The binder, an antibody Fv, covered a surface of the ChsH2 rubredoxin-like zinc ribbon domain-containing protein (Terrabacteria group) made up of a helix near the N-terminus and the strands and loops beside it. Every structure here, and every gain or loss, was estimated by computation rather than measured.

Target sequence: MALTLERNVLKFYQGLEQGIIYGRKCTECGAVEFPPHYACNECGYHETEWVELSGKGVLKSVILPVSLNADNKLAAIGDYCFGIVQLEEGCEFNSTIFGVNAENADAIRAKLPVPVHAKFVPMDGYTTLLFEVDKDAL

Starting design: VH: QVQLVQSGAEVKKPGASVKVSCKASGYTFTTYSINWVRQAPGQGLEWMGEILASLGLTYYDEKFQGRVTMTRDTSISTAYMELSRLRSDDTAVYYCARPGETLQFGFAYWGQGTTVTVSS VL: DIQMTQSPSFLSASVGDRVTITCRASQSVGKNLAWYQQKPEKAPKRLIYKASSLDSGVPSRFSGSGSGTEFTLTISSLQPEDFATYYCQQDPNIEVTFGQGTKLEIK

The predicted pose of the binder on its target:
Amino acid sequence: MALTLERNVLKFYQGLEQGIIYGRKCTECGAVEFPPHYACNECGYHETEWVELSGKGVLKSVILPVSLNADNKLAAIGDYCFGIVQLEEGCEFNSTIFGVNAENADAIRAKLPVPVHAKFVPMDGYTTLLFEVDKDAL
Amino acid sequence: QVQLVQSGAEVKKPGASVKVSCKASGYTFTTYSINWVRQAPGQGLEWMGEILASLGLTYYDEKFQGRVTMTRDTSISTAYMELSRLRSDDTAVYYCARPGETLQFGFAYWGQGTTVTVSS
Amino acid sequence: DIQMTQSPSFLSASVGDRVTITCRASQSVGKNLAWYQQKPEKAPKRLIYKASSLDSGVPSRFSGSGSGTEFTLTISSLQPEDFATYYCQQDPNIEVTFGQGTKLEIK
Repeated sequence: MALTLERNVLKFYQGLEQGIIYGRKCTECGAVEFPPHYACNECGYHETEWVELSGKGVLKSVILPVSLNADNKLAAIGDYCFGIVQLEEGCEFNSTIFGVNAENADAIRAKLPVPVHAKFVPMDGYTTLLFEVDKDAL
Repeated sequence: QVQLVQSGAEVKKPGASVKVSCKASGYTFTTYSINWVRQAPGQGLEWMGEILASLGLTYYDEKFQGRVTMTRDTSISTAYMELSRLRSDDTAVYYCARPGETLQFGFAYWGQGTTVTVSS
Repeated sequence: DIQMTQSPSFLSASVGDRVTITCRASQSVGKNLAWYQQKPEKAPKRLIYKASSLDSGVPSRFSGSGSGTEFTLTISSLQPEDFATYYCQQDPNIEVTFGQGTKLEIK
């Protein structure tokens, strides 16, 4: 059986079990890549190094889920949306963001970008990384 | 207190397989990976690969790709390393090891080693 | 893959001597370097991590320095229990690599 995942993925998930968010920083141009599987698109240089990320950023868009069901583990944790997160280190990605619902979505959209922070979410036997709107922004 | 306790010595013939166990105690098993390192008689240390106990994700050194399989059983806090198609130059002491609390700076905890002898 | 080369491979010294062992990486590893002591028929014991941080219970006569590609382990005054084989190790990115070892023997 060949290994199907790169060691970057193993390292990233090992970090989450310890409350650490790992990204990769290009050694030539300094661009920070997150998730760490992405190649450096800024300068094309292939050498990167591990960096710890703050977990702080902003929410740039809000897409409410169309429907929720009882099997959705995210709904059991709290109200959420989908959206684009930009970390303070510069990287952008799509994520799940807690603290947003149909009642506050329009108010939040009017204030975008709004601050968010990392939320370490336990799953069955492992931890995943999602985000949450800072209470000050609500 | 962190402890890694390995299975006992093995004598194998060429072409066989060996499976070494590593039972962890003194910490939450799913929080860290288990690494496997071997040492042939009179030789240095050689990293074989790593298994993340939480997800069971593995990464193998290229030299062992296709012959090594690393697994774990979280219910008994035990990691396993299996090496197939054994050759005489696989004769070595096999260690399991766990990273320190500061990741990426080597292995703070080691098992006692398991001697595997491959002879005709 | 990153090659780790130790120097010297073999060292003869007396109790009380100051000893220096060098580890060179084929490309930069930052401070992602550890040092190990191994006595015959025993597992390696980590002495130093992050190039210069001493593990708990390791005597202060051991010290580490360096970053990037050049690293040094120093034993300031050898004791009888320090005669062993020493390994450096890097683990920054993709694969773990050990140096070939330095055997320190009684002169």

Numbering is sequential along each chain. Binder residues are marked VH or VL, and unmarked residues belong to the target.

## Round 1: VH S33G

The first mutation removed the side chain of VH Ser33 in CDR-H1. Its contacts were unknown, because the starting design could not be placed reliably on the target. The variant ranked worse and was dropped. It had no reliable placement either, leaving the decline unexplained.

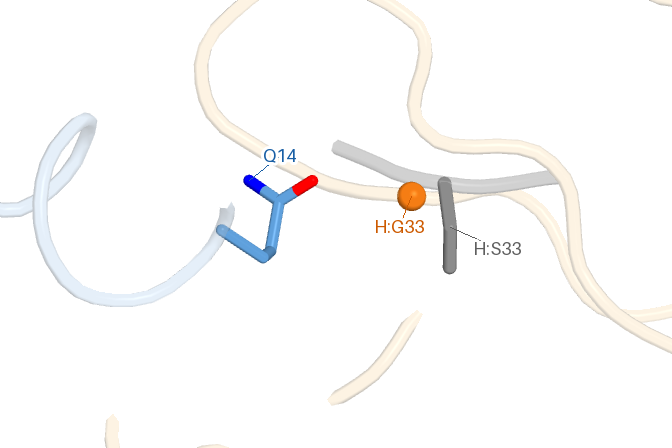
VH S33G near Gln14, with the old side chain in gray, the new residue in orange and the target in blue. In every panel, a dashed line is a polar contact in that particular model; the text goes by what most predictions agree on, which may be fewer bonds.

## Round 2: VL N32Y

In CDR-L1, tyrosine replaced VL Asn32, whose partners were likewise unknown. The calculation favored this mutation, and it was kept. The complex now had a defined arrangement, with VL Tyr32 lying against Trp50 and hydrogen bonding to its backbone. A ring tipped with a hydroxyl can do both jobs, which probably helped anchor the binder.

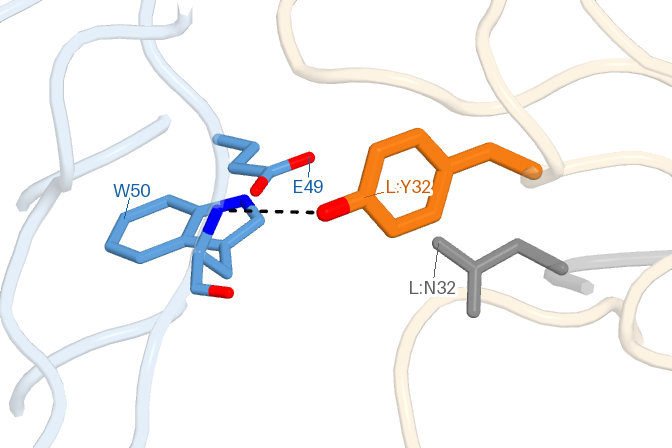
VL N32Y beside Glu49 and Trp50.

## Round 3: VH T31S and L55K

VH Thr31 had made a backbone hydrogen bond to Gln18, while VH Leu55 in CDR-H2 rested against Tyr13 and Tyr126. Changing them to serine and lysine was predicted to be deleterious relative to the best design so far. The binding geometry became uncertain, and neither mutation could be singled out.

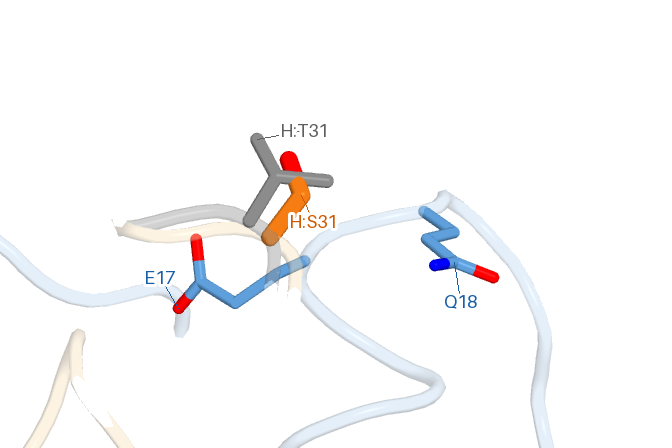
VH T31S with Glu17 and Gln18.

## Round 4: VH S54M and P99T

Methionine replaced VH Ser54, which touched Glu17 and Tyr126, and threonine replaced VH Pro99, a CDR-H3 residue that grazed Gln14. The pair ranked far lower. No dependable complex emerged; crowding by the longer methionine or a reshaped CDR-H3 might have been responsible.

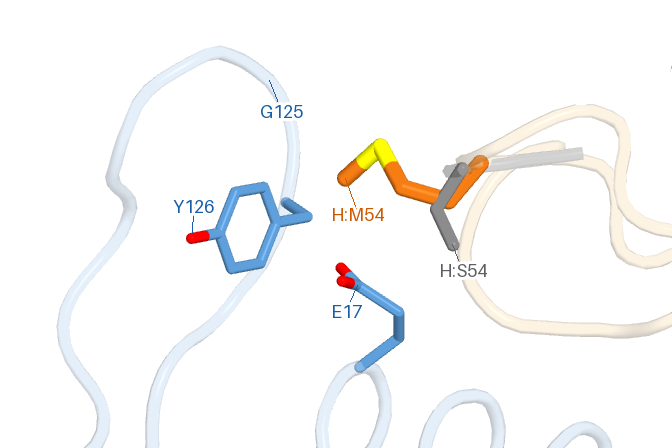
VH S54M near Glu17, Gly125 and Tyr126.

## Round 5: VH L55G and L103F

This round removed the VH Leu55 side chain from beside Tyr13 and Tyr126 and enlarged VH Leu103, which contacted Lys11, Gln14 and Tyr22 from CDR-H3. The calculation strongly disfavored the result, and the binder lost its defined position. Glycine may have left a gap, or the rigid phenylalanine ring may have fitted poorly against the helix.

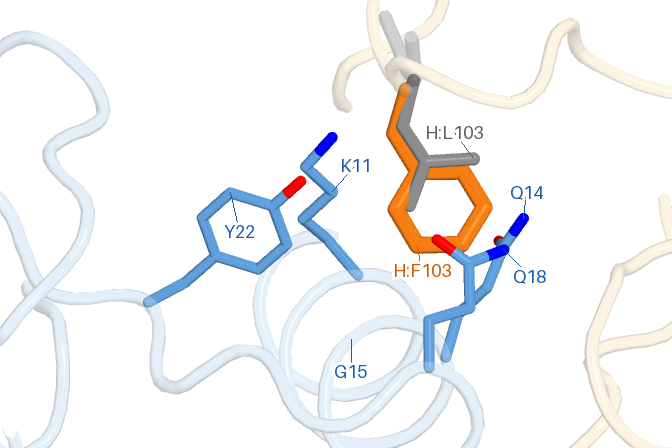
VH L103F, overlaid on the earlier design's pose, near Lys11, Gln14, Gln18 and Tyr22.

## Round 6: VH L55V and L57Y

Two CDR-H2 leucines changed: VH Leu55, next to Tyr13 and Tyr126, became valine, and VH Leu57, against Leu5 and Leu10, became tyrosine. The variant ranked far worse. Its contacts could not be established, but valine's shorter reach or a bulky, more polar ring among the target's leucines could have spoiled the fit.

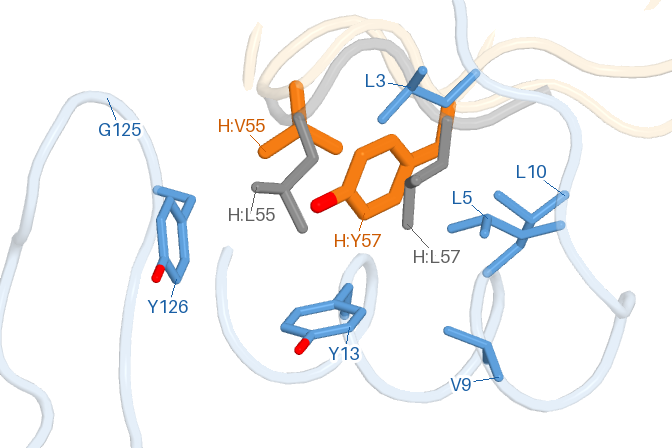
VH L55V and L57Y among Leu5, Leu10, Tyr13 and Tyr126.

## Round 7: VL P92Y and I94D

In CDR-L3, tyrosine replaced VL Pro92, which only brushed Arg24 and Trp50, and aspartate replaced VL Ile94, which leaned on Tyr38. Together they were predicted to be beneficial, and they joined VL N32Y in the best design so far.

VL Tyr92 lay against Glu47 and hydrogen bonded to the backbones of Tyr38, His46 and Thr48. VL Asp94 touched Glu6, Arg7 and Tyr38, with hydrogen bonds to Tyr38 and the Arg7 backbone. Nearby, VL Tyr32 gained contact with Glu49, while VL Asn93 left Trp50 and shifted its backbone hydrogen bond from Tyr38 to Arg7. Polar side chains probably suited this exposed target backbone better than hydrocarbon ones, though their separate contributions were not tested.

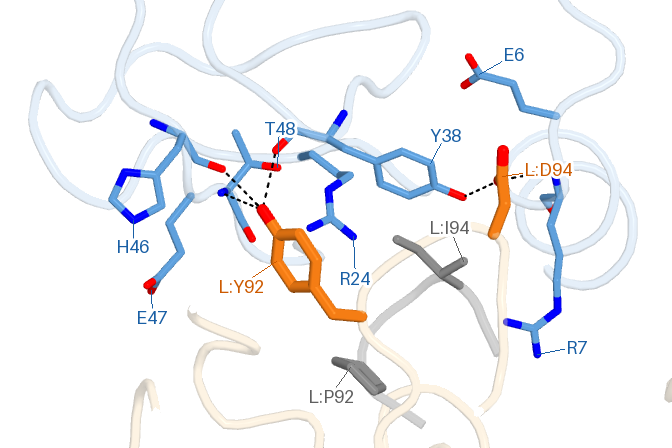
VL P92Y and I94D with Glu6, Arg7, Tyr38, His46, Glu47 and Thr48.

## Round 8: VH L55I

VH Leu55, still against Tyr13 and Tyr126, was exchanged for its isomer, isoleucine. This ranked lower than the best design so far. The same tyrosines remained in contact, so the contacts offered no explanation, although branching nearer the backbone may have been less comfortable here.

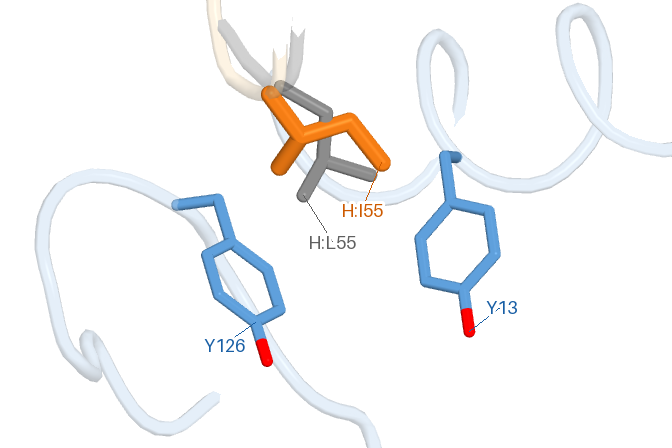
VH L55I beside Tyr13 and Tyr126.

## Round 9: VL D91Y

Tyrosine took the place of VL Asp91, a CDR-L3 residue that formed a salt bridge with Arg7. The mutation was predicted to be strongly deleterious, and the binder no longer settled into a clear position. Losing the charge pair was a likely cause, perhaps compounded by the ring's bulk.

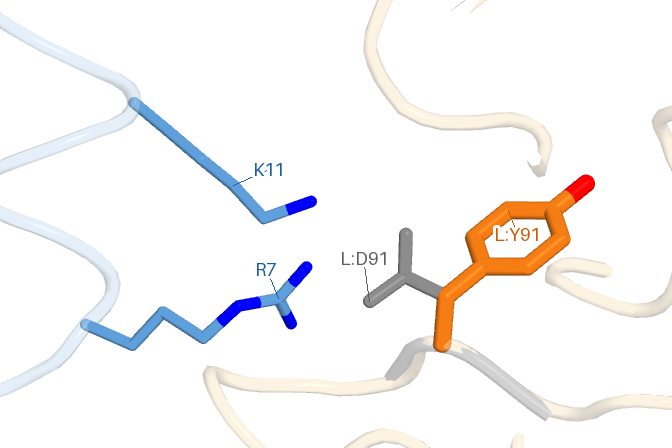
VL D91Y, overlaid on the earlier design's pose, with Arg7 and Lys11.

## Round 10: VH Y32K and S33Y

In CDR-H1, VH Tyr32 rested on Gln18, and VH Ser33 hydrogen bonded to Gln14 through both backbone and side chain. With lysine and tyrosine in their places, the design ranked far worse. It gave no trustworthy complex, possibly because tyrosine could not fit where serine had approached the helix so closely, though the lysine may also have contributed.

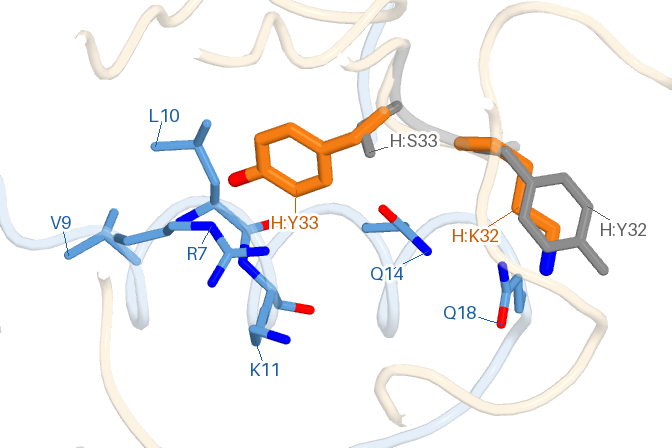
VH Y32K and S33Y, overlaid on the earlier design's pose, near Leu10, Lys11, Gln14 and Gln18.

## Round 11: VL S28H and N93F

Histidine replaced VL Ser28, a CDR-L1 hydrogen bond partner of Glu47. Phenylalanine replaced VL Asn93, which touched Tyr38 and made a backbone hydrogen bond to Arg7. The calculation disfavored the combination.

VL His28 kept the bond to Glu47 and added contact with it, but VL Phe93 only skimmed Arg7 and Tyr38. That loosening may have outweighed the gains, which also included VL Tyr92 touching Thr48 and a backbone hydrogen bond from VL Asp94 to Arg7.

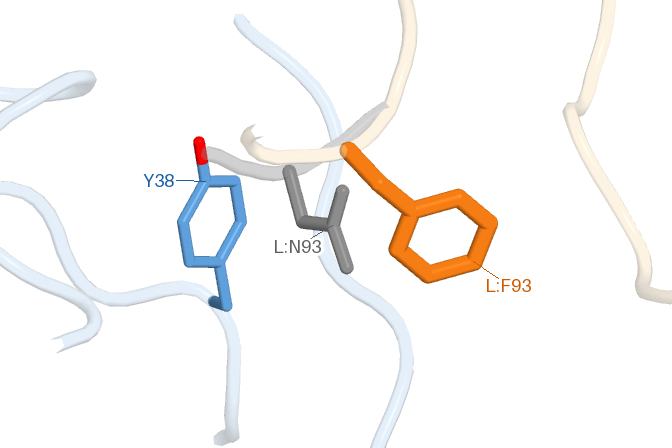
VL N93F next to Tyr38.

## Round 12: VH L55K and P99E

VH Leu55, the neighbor of Tyr13 and Tyr126, became lysine, and VH Pro99, in glancing contact with Gln14, became glutamate. This variant ranked far higher, and both mutations were carried forward.

VH Lys55 still lay against both tyrosines, as lysine's long hydrocarbon stem allows. VH Glu99 formed a salt bridge with Lys11, VH Glu50 gained one with the same lysine, and VH Gln104 gained a hydrogen bond to Trp50. Pairing the charge of Lys11 was a plausible source of the improvement, especially as VH L55K had been part of a losing pair in round 3. However, VH P99E was never tried alone.

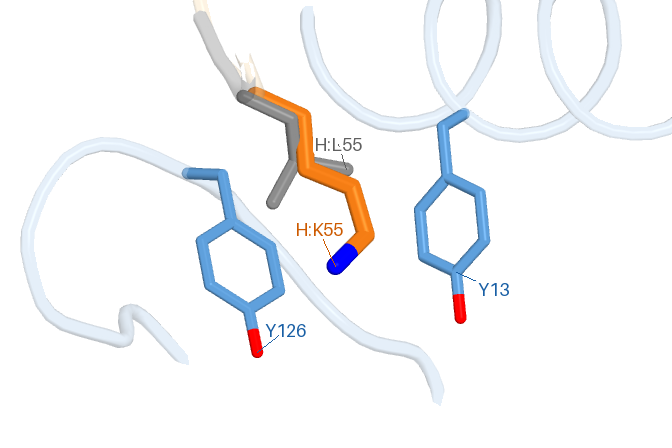
VH L55K beside Tyr13 and Tyr126.

## Round 13: VH T58W and VL D91Q

Tryptophan replaced VH Thr58, a CDR-H2 residue at the fringe of Leu10, and glutamine replaced VL Asp91, the salt bridge partner of Arg7. The result ranked far lower than the best design so far.

VH Trp58 still hardly reached Leu10, and VL Gln91 made no consistent target contact. VH Ser54 gained a hydrogen bond to Glu17, while VH Ser33 lost its backbone bond to Gln14. Taken with round 9, this suggested that the negative charge facing Arg7 mattered.

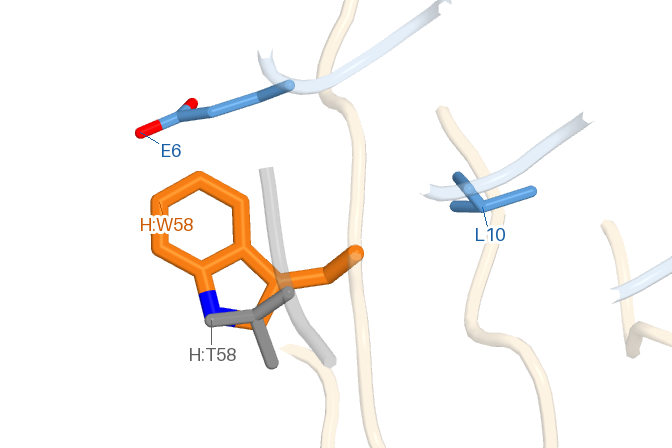
VH T58W near Glu6 and Leu10.

## Round 14: VH K55S and Q104G

Two long side chains were cut back: VH Lys55, against Tyr13 and Tyr126, and VH Gln104 in CDR-H3, which touched Lys11 and Trp50 and hydrogen bonded to the latter. The calculation heavily disfavored the change. No clear binding mode remained, perhaps because serine and glycine could not reach those partners.

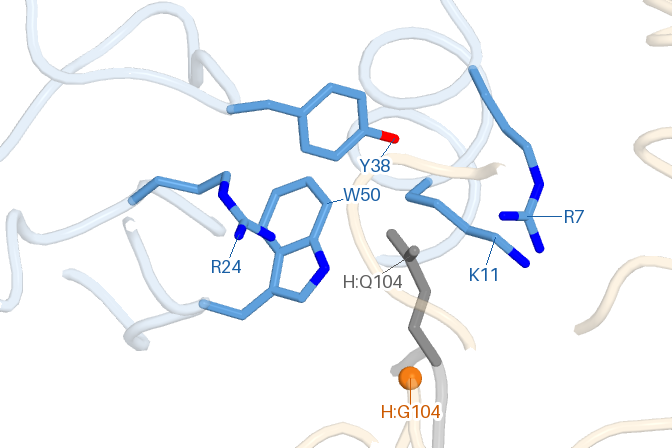
VH Q104G, overlaid on the earlier design's pose, with Arg7, Lys11, Arg24, Tyr38 and Trp50.

## Round 15: VH Q104D and VL G30Y

VH Gln104, next to Lys11 and Trp50, became aspartate, while VL Gly30 in CDR-L1, just within reach of Glu47, became tyrosine. The pair was predicted to be highly deleterious, and the binder's placement became unreliable. Despite the nearby positive charge, aspartate may have been too short to preserve the Trp50 bond, or the light chain loop may have needed glycine's flexibility.

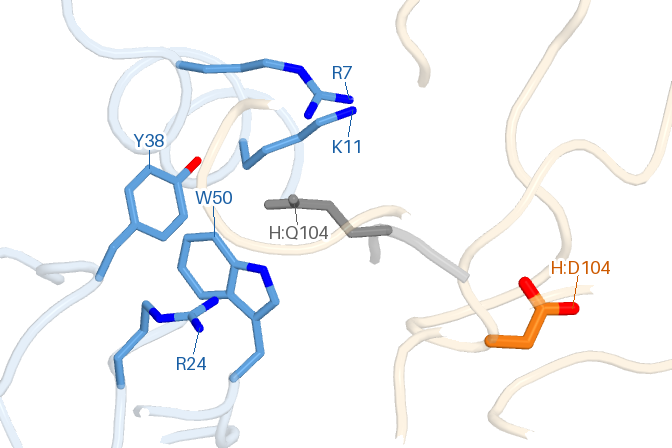
VH Q104D, overlaid on the earlier design's pose, with Arg7, Lys11, Arg24, Tyr38 and Trp50.

## The final design and what the target wants

The best design overall came from round 12 and carried VH L55K and P99E with VL N32Y, P92Y and I94D. It ranked far better than the start, and its interface was predicted with moderate confidence.

Final design: VH: QVQLVQSGAEVKKPGASVKVSCKASGYTFTTYSINWVRQAPGQGLEWMGEILASKGLTYYDEKFQGRVTMTRDTSISTAYMELSRLRSDDTAVYYCAREGETLQFGFAYWGQGTTVTVSS VL: DIQMTQSPSFLSASVGDRVTITCRASQSVGKYLAWYQQKPEKAPKRLIYKASSLDSGVPSRFSGSGSGTEFTLTISSLQPEDFATYYCQQDYNDEVTFGQGTKLEIK

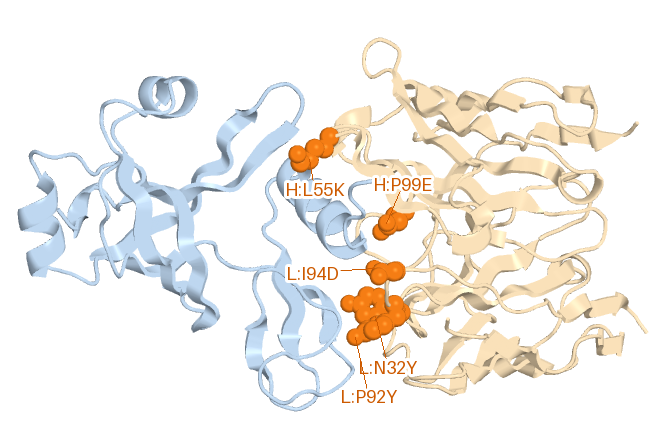
The whole final complex, with the target in pale blue, the binder in pale orange and side chains that differ from the start as orange spheres.

The predictions favored acidic side chains facing the helix's positive charges: VL Asp91 for Arg7, VH Glu99 for Lys11, and VH Glu50 for both. They also favored tyrosines at VL 32 and 92, which hydrogen bonded to the target backbone around Tyr38 and from His46 to Trp50, alongside polar VL Asn93 and Asp94 near Arg7. The preferred heavy chain kept a small serine at VH 33 against Gln14, leucines at VH 57 and 103, a long side chain at VH 55 across Tyr13 and Tyr126, and glutamine at VH 104 reaching Trp50.

The calculations argued against neutralizing VL 91, shortening VH 55 or 104, and putting aromatic rings at VH 33, 57 or 103 or at VL 93. Most of those warnings came from paired mutations, so they applied more firmly to the combinations than to any one position.